Target, a NIPSNAP family protein from Actinomycetes (possibly one domain of it): MITCVVDYTIDAAKVAEFERFAQRWIELVNEHGGTHHGYFLPSEGASDKALALFSFPSLAAYEEYRQLFGVHPDFVAADKIRDDSGCVLRYERSFMRPLLPD

Starting binder, a nanobody, numbered sequentially rather than by an antibody scheme: QVQLVESGGGLVQPGGSLRLSCAASGITISDATVGWYRQAPGKQRELVARSNSDGSTEYADSVKGRFTISRDNDKSTVYLQMNSLKPEDTAVYYCNIYLRDPKYFREIESWGQGTQVTVSS

Backbone model:
């Protein structure tokens, strides 16, 4: 199992738009072979940082899933929430080996 | 952290020229897709010009022949040369950088804060 980590810098004035984007992406990951562990939104500290965590069985499974981006209508519509609002200023996606509690 | 700083916007008369610059730090742009987008008041953000890592370029129909995207990979800087400017080119212009690096399993997208271009007589 591999965990995808997405570090976001968001527009602090557009957190509501980011939340709508995030809720849709939780559904898409769960519907398409992943397990979403949640979005973590600003609370204390920086007002413009967010984190998302989700897992796939392997990097190969993730790469199959990624082929839906920009092609599958539900993925296009989810990205349009971000793109129309400009709520995401920056993101970085990387992959980690999970060490989860039993 | 990746940071993008746009400059070169301003007020210009119709038919004039401007050159926008986007200085990137924290990223090497040679393998990145770089681009310029614009947003006029009350409108959606739209692609203006894109420079792909393979050297190919794309332009919005409304700017073809007037605008030229270029980059200096050694200086991590992206440019937009804007000639024959029209009032309909008035907008905030945003720099965008997108990099997917399969070797390090890393994907990055970043937007600048924007620079205002105003074309009025």

The site combined target strand residues L89 to F95 with a helical face bearing L59, E63 and R66. The binder's CDR3 and adjoining framework lay along the strand, with E107, E109 and W111 hydrogen-bonded, backbone to backbone, to the target's R93, Y91 and L89. No binding measurements entered this account; every structure and effect was predicted. Each variant was built on the best design so far, the incumbent.

## Variant 1

The F105Y, R106Y variant gained predicted affinity and became the incumbent. F105 had packed against the target's L59; tyrosine also reached E63 and F95. Y106 still lay against the target's E92, exchanging a salt bridge for a hydrogen bond. Broader aromatic packing may have helped, though neither substitution was tested alone.

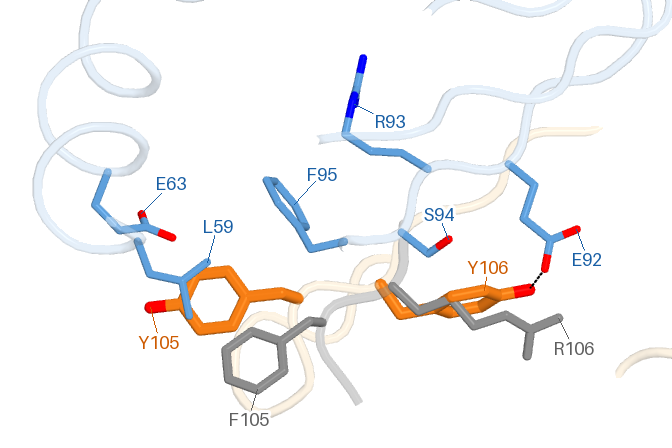
F105Y and R106Y beside target L59, E63, E92 and F95, with old side chains gray, new ones orange and target residues blue. Dashes in these pictures mark polar contacts in a single prediction; some don't hold up in repeat predictions, and the text doesn't count them.

## Variant 2

With E107K and S110W, modelled binding trailed far behind the incumbent's, and no reliable pose emerged. E107 had formed salt bridges with the target's R66 and R93 and a hydrogen bond to Y91. Lysine probably met repulsion there, while tryptophan may have crowded the target's R90, where the small serine had rested.

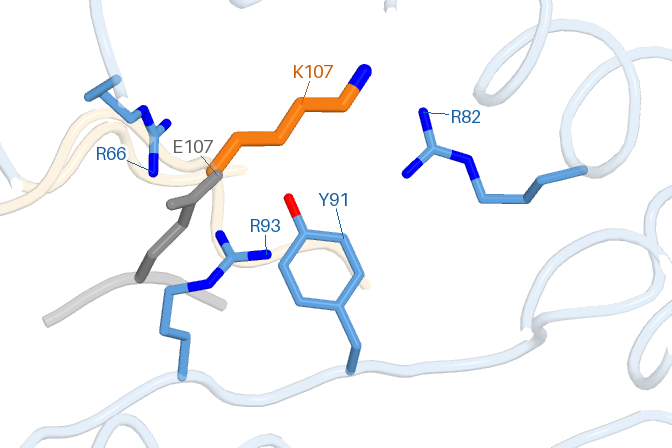
E107K, overlaid on the earlier pose, among target R66, R82, Y91 and R93.

## Variant 3

Y105L, E107V and E109P made the binder much weaker in prediction, leaving its placement uncertain. Valine could not replace E107's salt bridges, and proline lacked the backbone NH available to E109 for pairing with the target's Y91. Either loss, or that of the ring at 105, could have contributed.

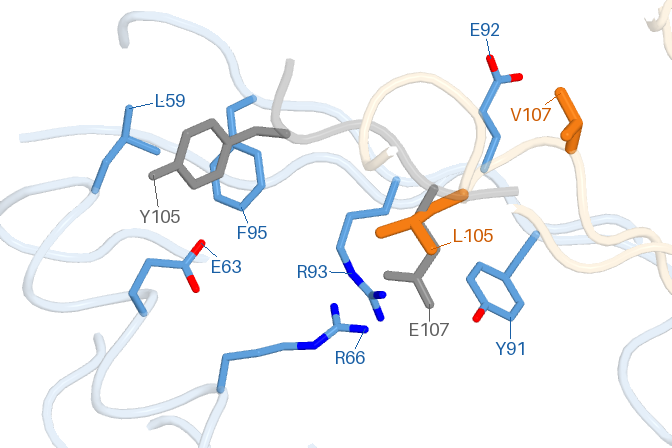
Y105L and E107V, overlaid on the earlier pose, near target L59, R66, R93 and F95.

## Variant 4

When Y105L was combined with I108G, expected binding was poorer. Leucine gave up tyrosine's packing on the target's L59, E63 and F95, only grazing the strand, and glycine scarcely reached E92. The binder's E107 also lost hold of target Y91, suggesting that smaller neighbours loosened the loop.

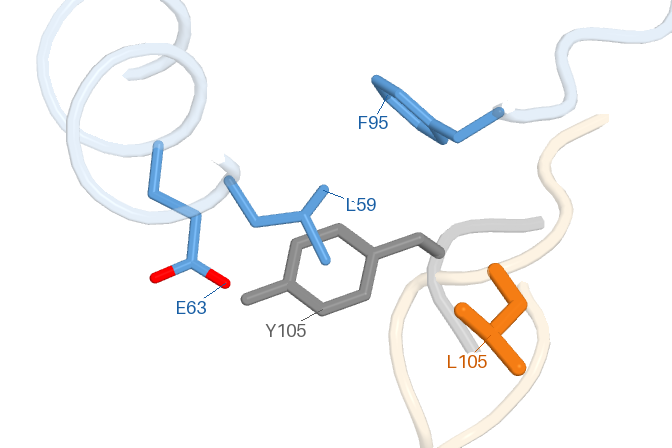
Y105L near target L59, E63 and F95.

## Variant 5

For I108F with E109Y, the computed verdict was weaker binding. F108 extended its packing from the target's E92 to R90. Y109 kept the backbone pairing with Y91 and added hydrogen bonds to target R82 and D83. These gains did not explain the decline, although the binder's R45 now approached the like-charged target K14.

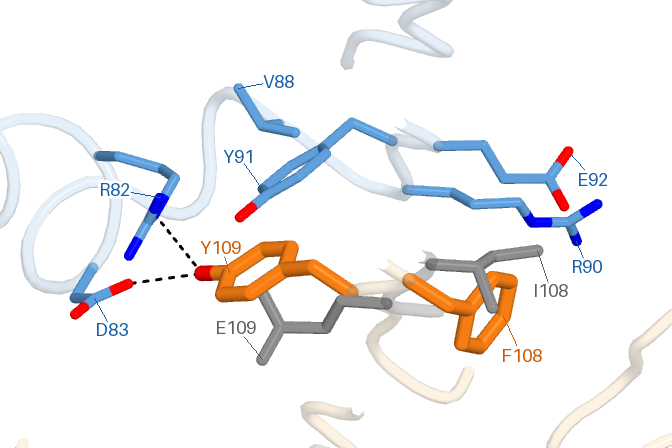
I108F and E109Y beside target R82, D83, R90, Y91 and E92.

## Variant 6

The Y106D variant lost much of its predicted affinity and had no dependable pose. Tyrosine had packed against and hydrogen-bonded to the target's E92. Aspartate presumably set one carboxylate against another, at a position where arginine and tyrosine had both been accommodated.

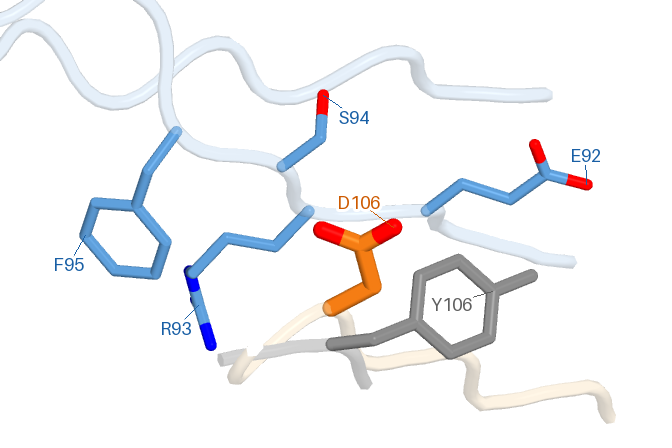
Y106D near target E92, R93, S94 and F95.

## Variant 7

With E107M and E109M, computed binding fell far short of the incumbent's, and the complex could not be modelled with confidence. Methionine could in principle pack on the target's Y91, as both glutamates had, but could not form salt bridges with R66 and R93. Lost charge at 107 was thus a likely cause.

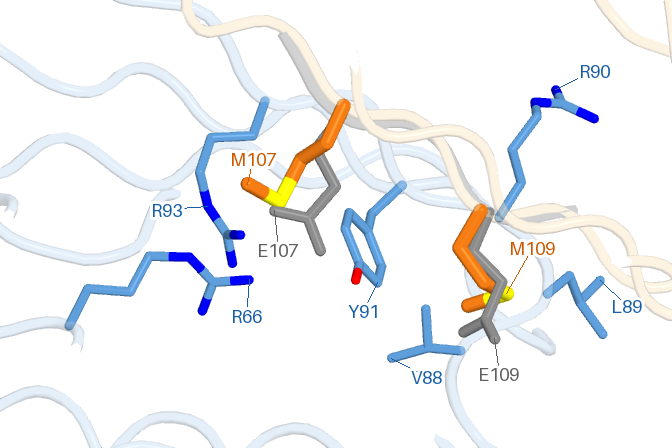
E107M and E109M near target R66, Y91 and R93.

## Variant 8

Y98Q and E107D weakened predicted binding. Aspartate kept both salt bridges and the backbone pairing but lost the target's Y91, suggesting that glutamate's length mattered alongside its charge. Q98 lost tyrosine's light contact with target R66 and Y91, and the binder's R100 stopped packing on R66.

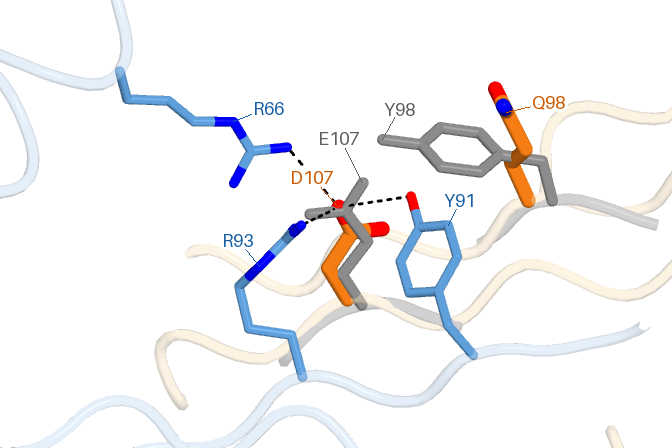
E107D and Y98Q beside target R66, Y91 and R93.

## Variant 9

Once I108V and S110R were introduced, binding was expected to be far poorer, with no credible pose. Valine merely trimmed the side chain lying on the target's E92. Arginine at 110 seemed the likelier culprit, bringing bulk and positive charge against target R90.

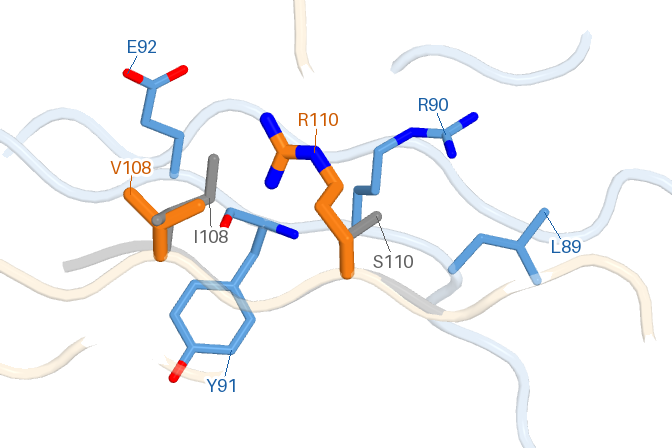
S110R and I108V, overlaid on the earlier pose, along target L89 to E92.

## Variant 10

For D31I, Y104T and I108V, the prediction was improved binding, and all were carried forward. V108 packed on the target's E92 as isoleucine had, while binder positions 31 (in CDR1) and 104 made no lasting contact before or after. The contacts left the gain unexplained, but valine's acceptance here strengthened the case against S110R.

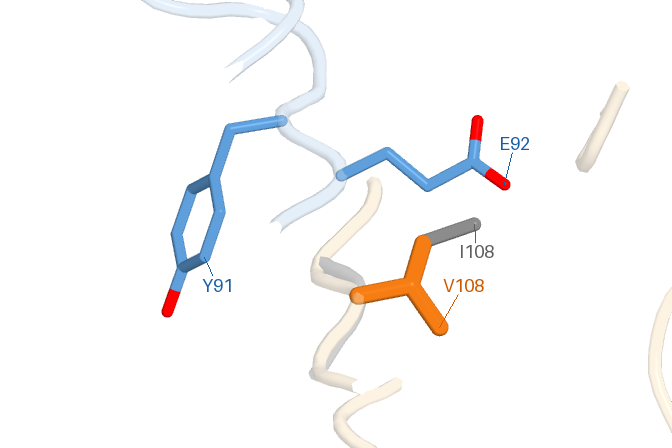
I108V beside target Y91 and E92.

## Variant 11

The T28D, R100Y variant gained modelled affinity and became the incumbent. R100 had formed a salt bridge with the target's E63 while lying against the like-charged R66; tyrosine kept the R66 packing, presumably without the repulsion. The binder's Y105 gained packing on target Y62 and a hydrogen bond to E63, and Y106 reached S94, although Y98 lost a hydrogen bond to R66. CDR1 position 28 stayed out of steady contact.

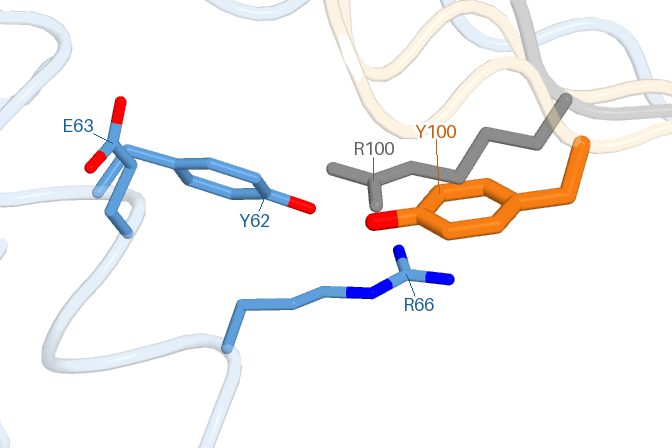
R100Y beside target Y62, E63 and R66.

## Variant 12

Predicted binding by the K103V variant resembled that of the incumbent, which was retained. Lysine had made no persistent contact, and valine only brushed the target's L59. A new hydrogen bond from the binder's Q1 to target K49 brought no evident benefit.

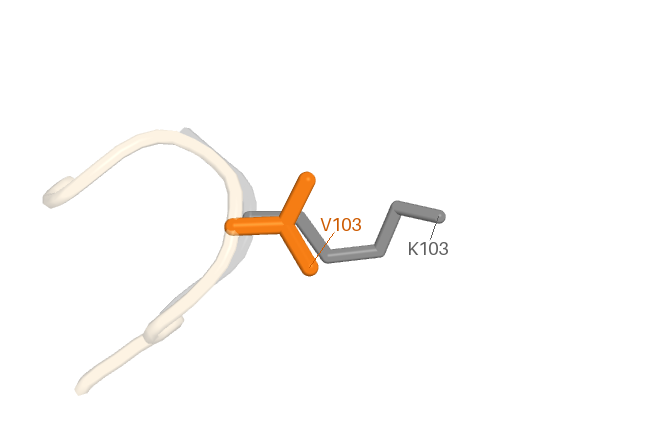
K103V, with no target residue close enough to draw.

## Variant 13

Y98H made no clear difference to computed binding and was not kept. Tyrosine had only skimmed the target's R66 and Y91, and histidine skimmed Y91 alone. The position appeared peripheral, even though the binder's E107 lost its packing on target R93.

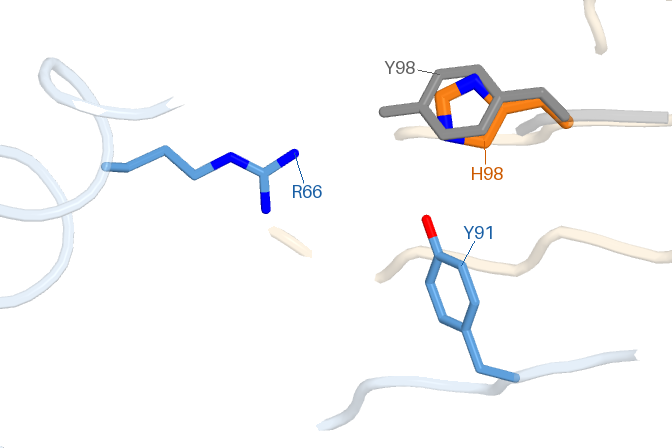
Y98H near target R66 and Y91.

## Variant 14

With Y105H, binding was expected to be better, and this variant became the incumbent. Histidine preserved the packing on the target's L59, Y62, E63 and F95, and the hydrogen bond to E63. The unchanged contacts did not account for the gain; perhaps the compact polar ring fitted better beside the carboxylate.

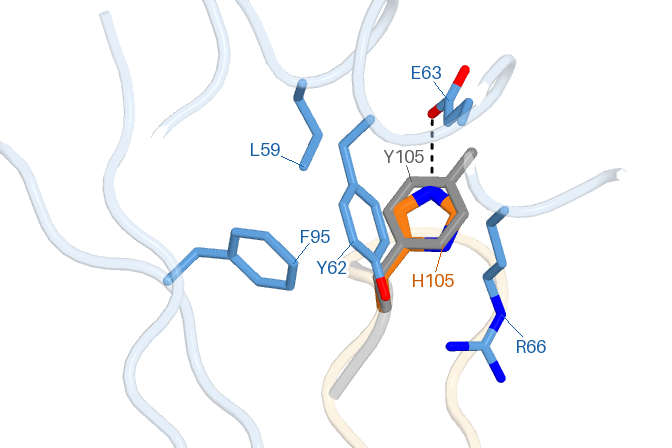
Y105H among target L59, Y62, E63, R66 and F95.

## Variant 15

For Y106T, E109R and S110G, the modelled verdict was far weaker binding, with the pose unresolved. Threonine removed the ring lying on the target's E92 and S94, arginine reversed the charge beside Y91, and glycine removed the side chain against R90. Their effects could not be separated.

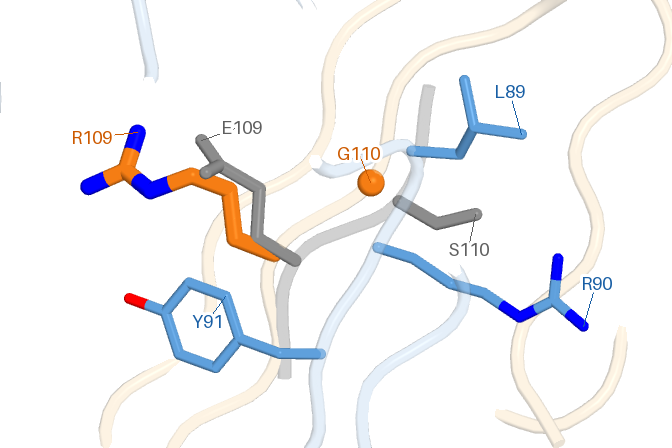
E109R and S110G near target L89, R90 and Y91.

## Variant 16

The Y100F, K103D, V108Q variant lost considerable predicted affinity. Y100 had both packed on and hydrogen-bonded to the target's R66; phenylalanine, lacking the hydroxyl, hardly met it. D103 lost a faint contact with target L59, while Q108 still packed on E92. The binder's H105 and Y106 lost target Y62 and S94, respectively, suggesting a wider shift of the loop.

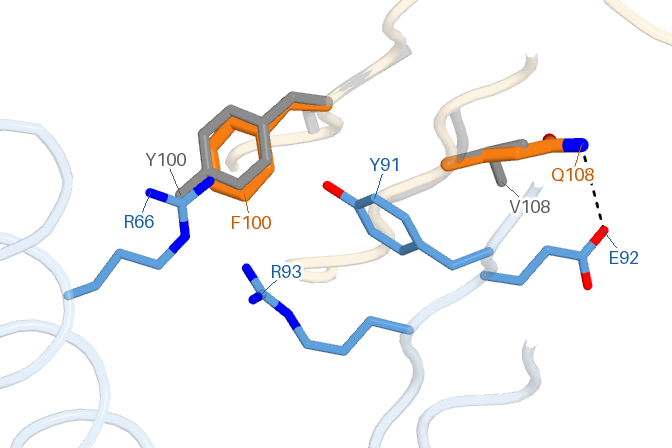
V108Q and Y100F near target R66, Y91, E92 and R93.

## Variant 17

With Y100D and Y106F, computed binding lagged far behind the incumbent's. D100 formed salt bridges with the target's R66 and R93, but F106 lost the hydrogen bond to E92 and the packing on S94. The binder's H105 gained a backbone hydrogen bond to target R93 while losing Y62 and E63. The new charge pairs apparently could not offset these losses.

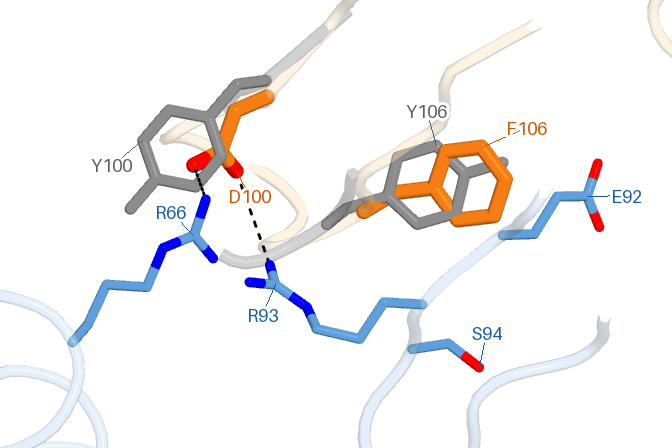
Y106F and Y100D beside target R66, E92, R93 and S94.

## What the predictions favored

The best design was variant 14, which carried T28D, D31I, R100Y, Y104T, F105H, R106Y and I108V. It had a confidently modelled interface and far better predicted binding than the start.

Final sequence: QVQLVESGGGLVQPGGSLRLSCAASGIDISIATVGWYRQAPGKQRELVARSNSDGSTEYADSVKGRFTISRDNDKSTVYLQMNSLKPEDTAVYYCNIYLYDPKTHYEVESWGQGTQVTVSS

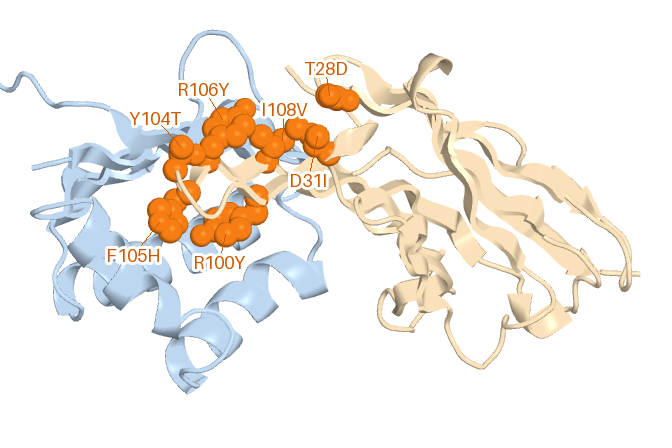
The final complex, with the target pale blue, the binder pale orange and side chains differing from the start as orange spheres.

The predictions favored a binder whose backbone at 107, 109 and 111 paired with the target's strand, with glutamate at 107 reaching target R66, R93 and Y91. Around it they favored rings able to hydrogen-bond: tyrosine at 100 against target R66, histidine at 105 against L59, Y62, E63 and F95, and tyrosine at 106 against E92 and S94. Binder position 108 suited valine or isoleucine, while E109 and the small S110 were best left alone.

The clearest thing to avoid was aspartate at 106, facing the target's E92. Variants that removed the negative charge at 107, enlarged 110, or stripped the hydroxyl from 100 or 106 also fared far worse in prediction, though always alongside other substitutions. Extra hydrogen bonds or salt bridges alone did not guarantee better predicted binding.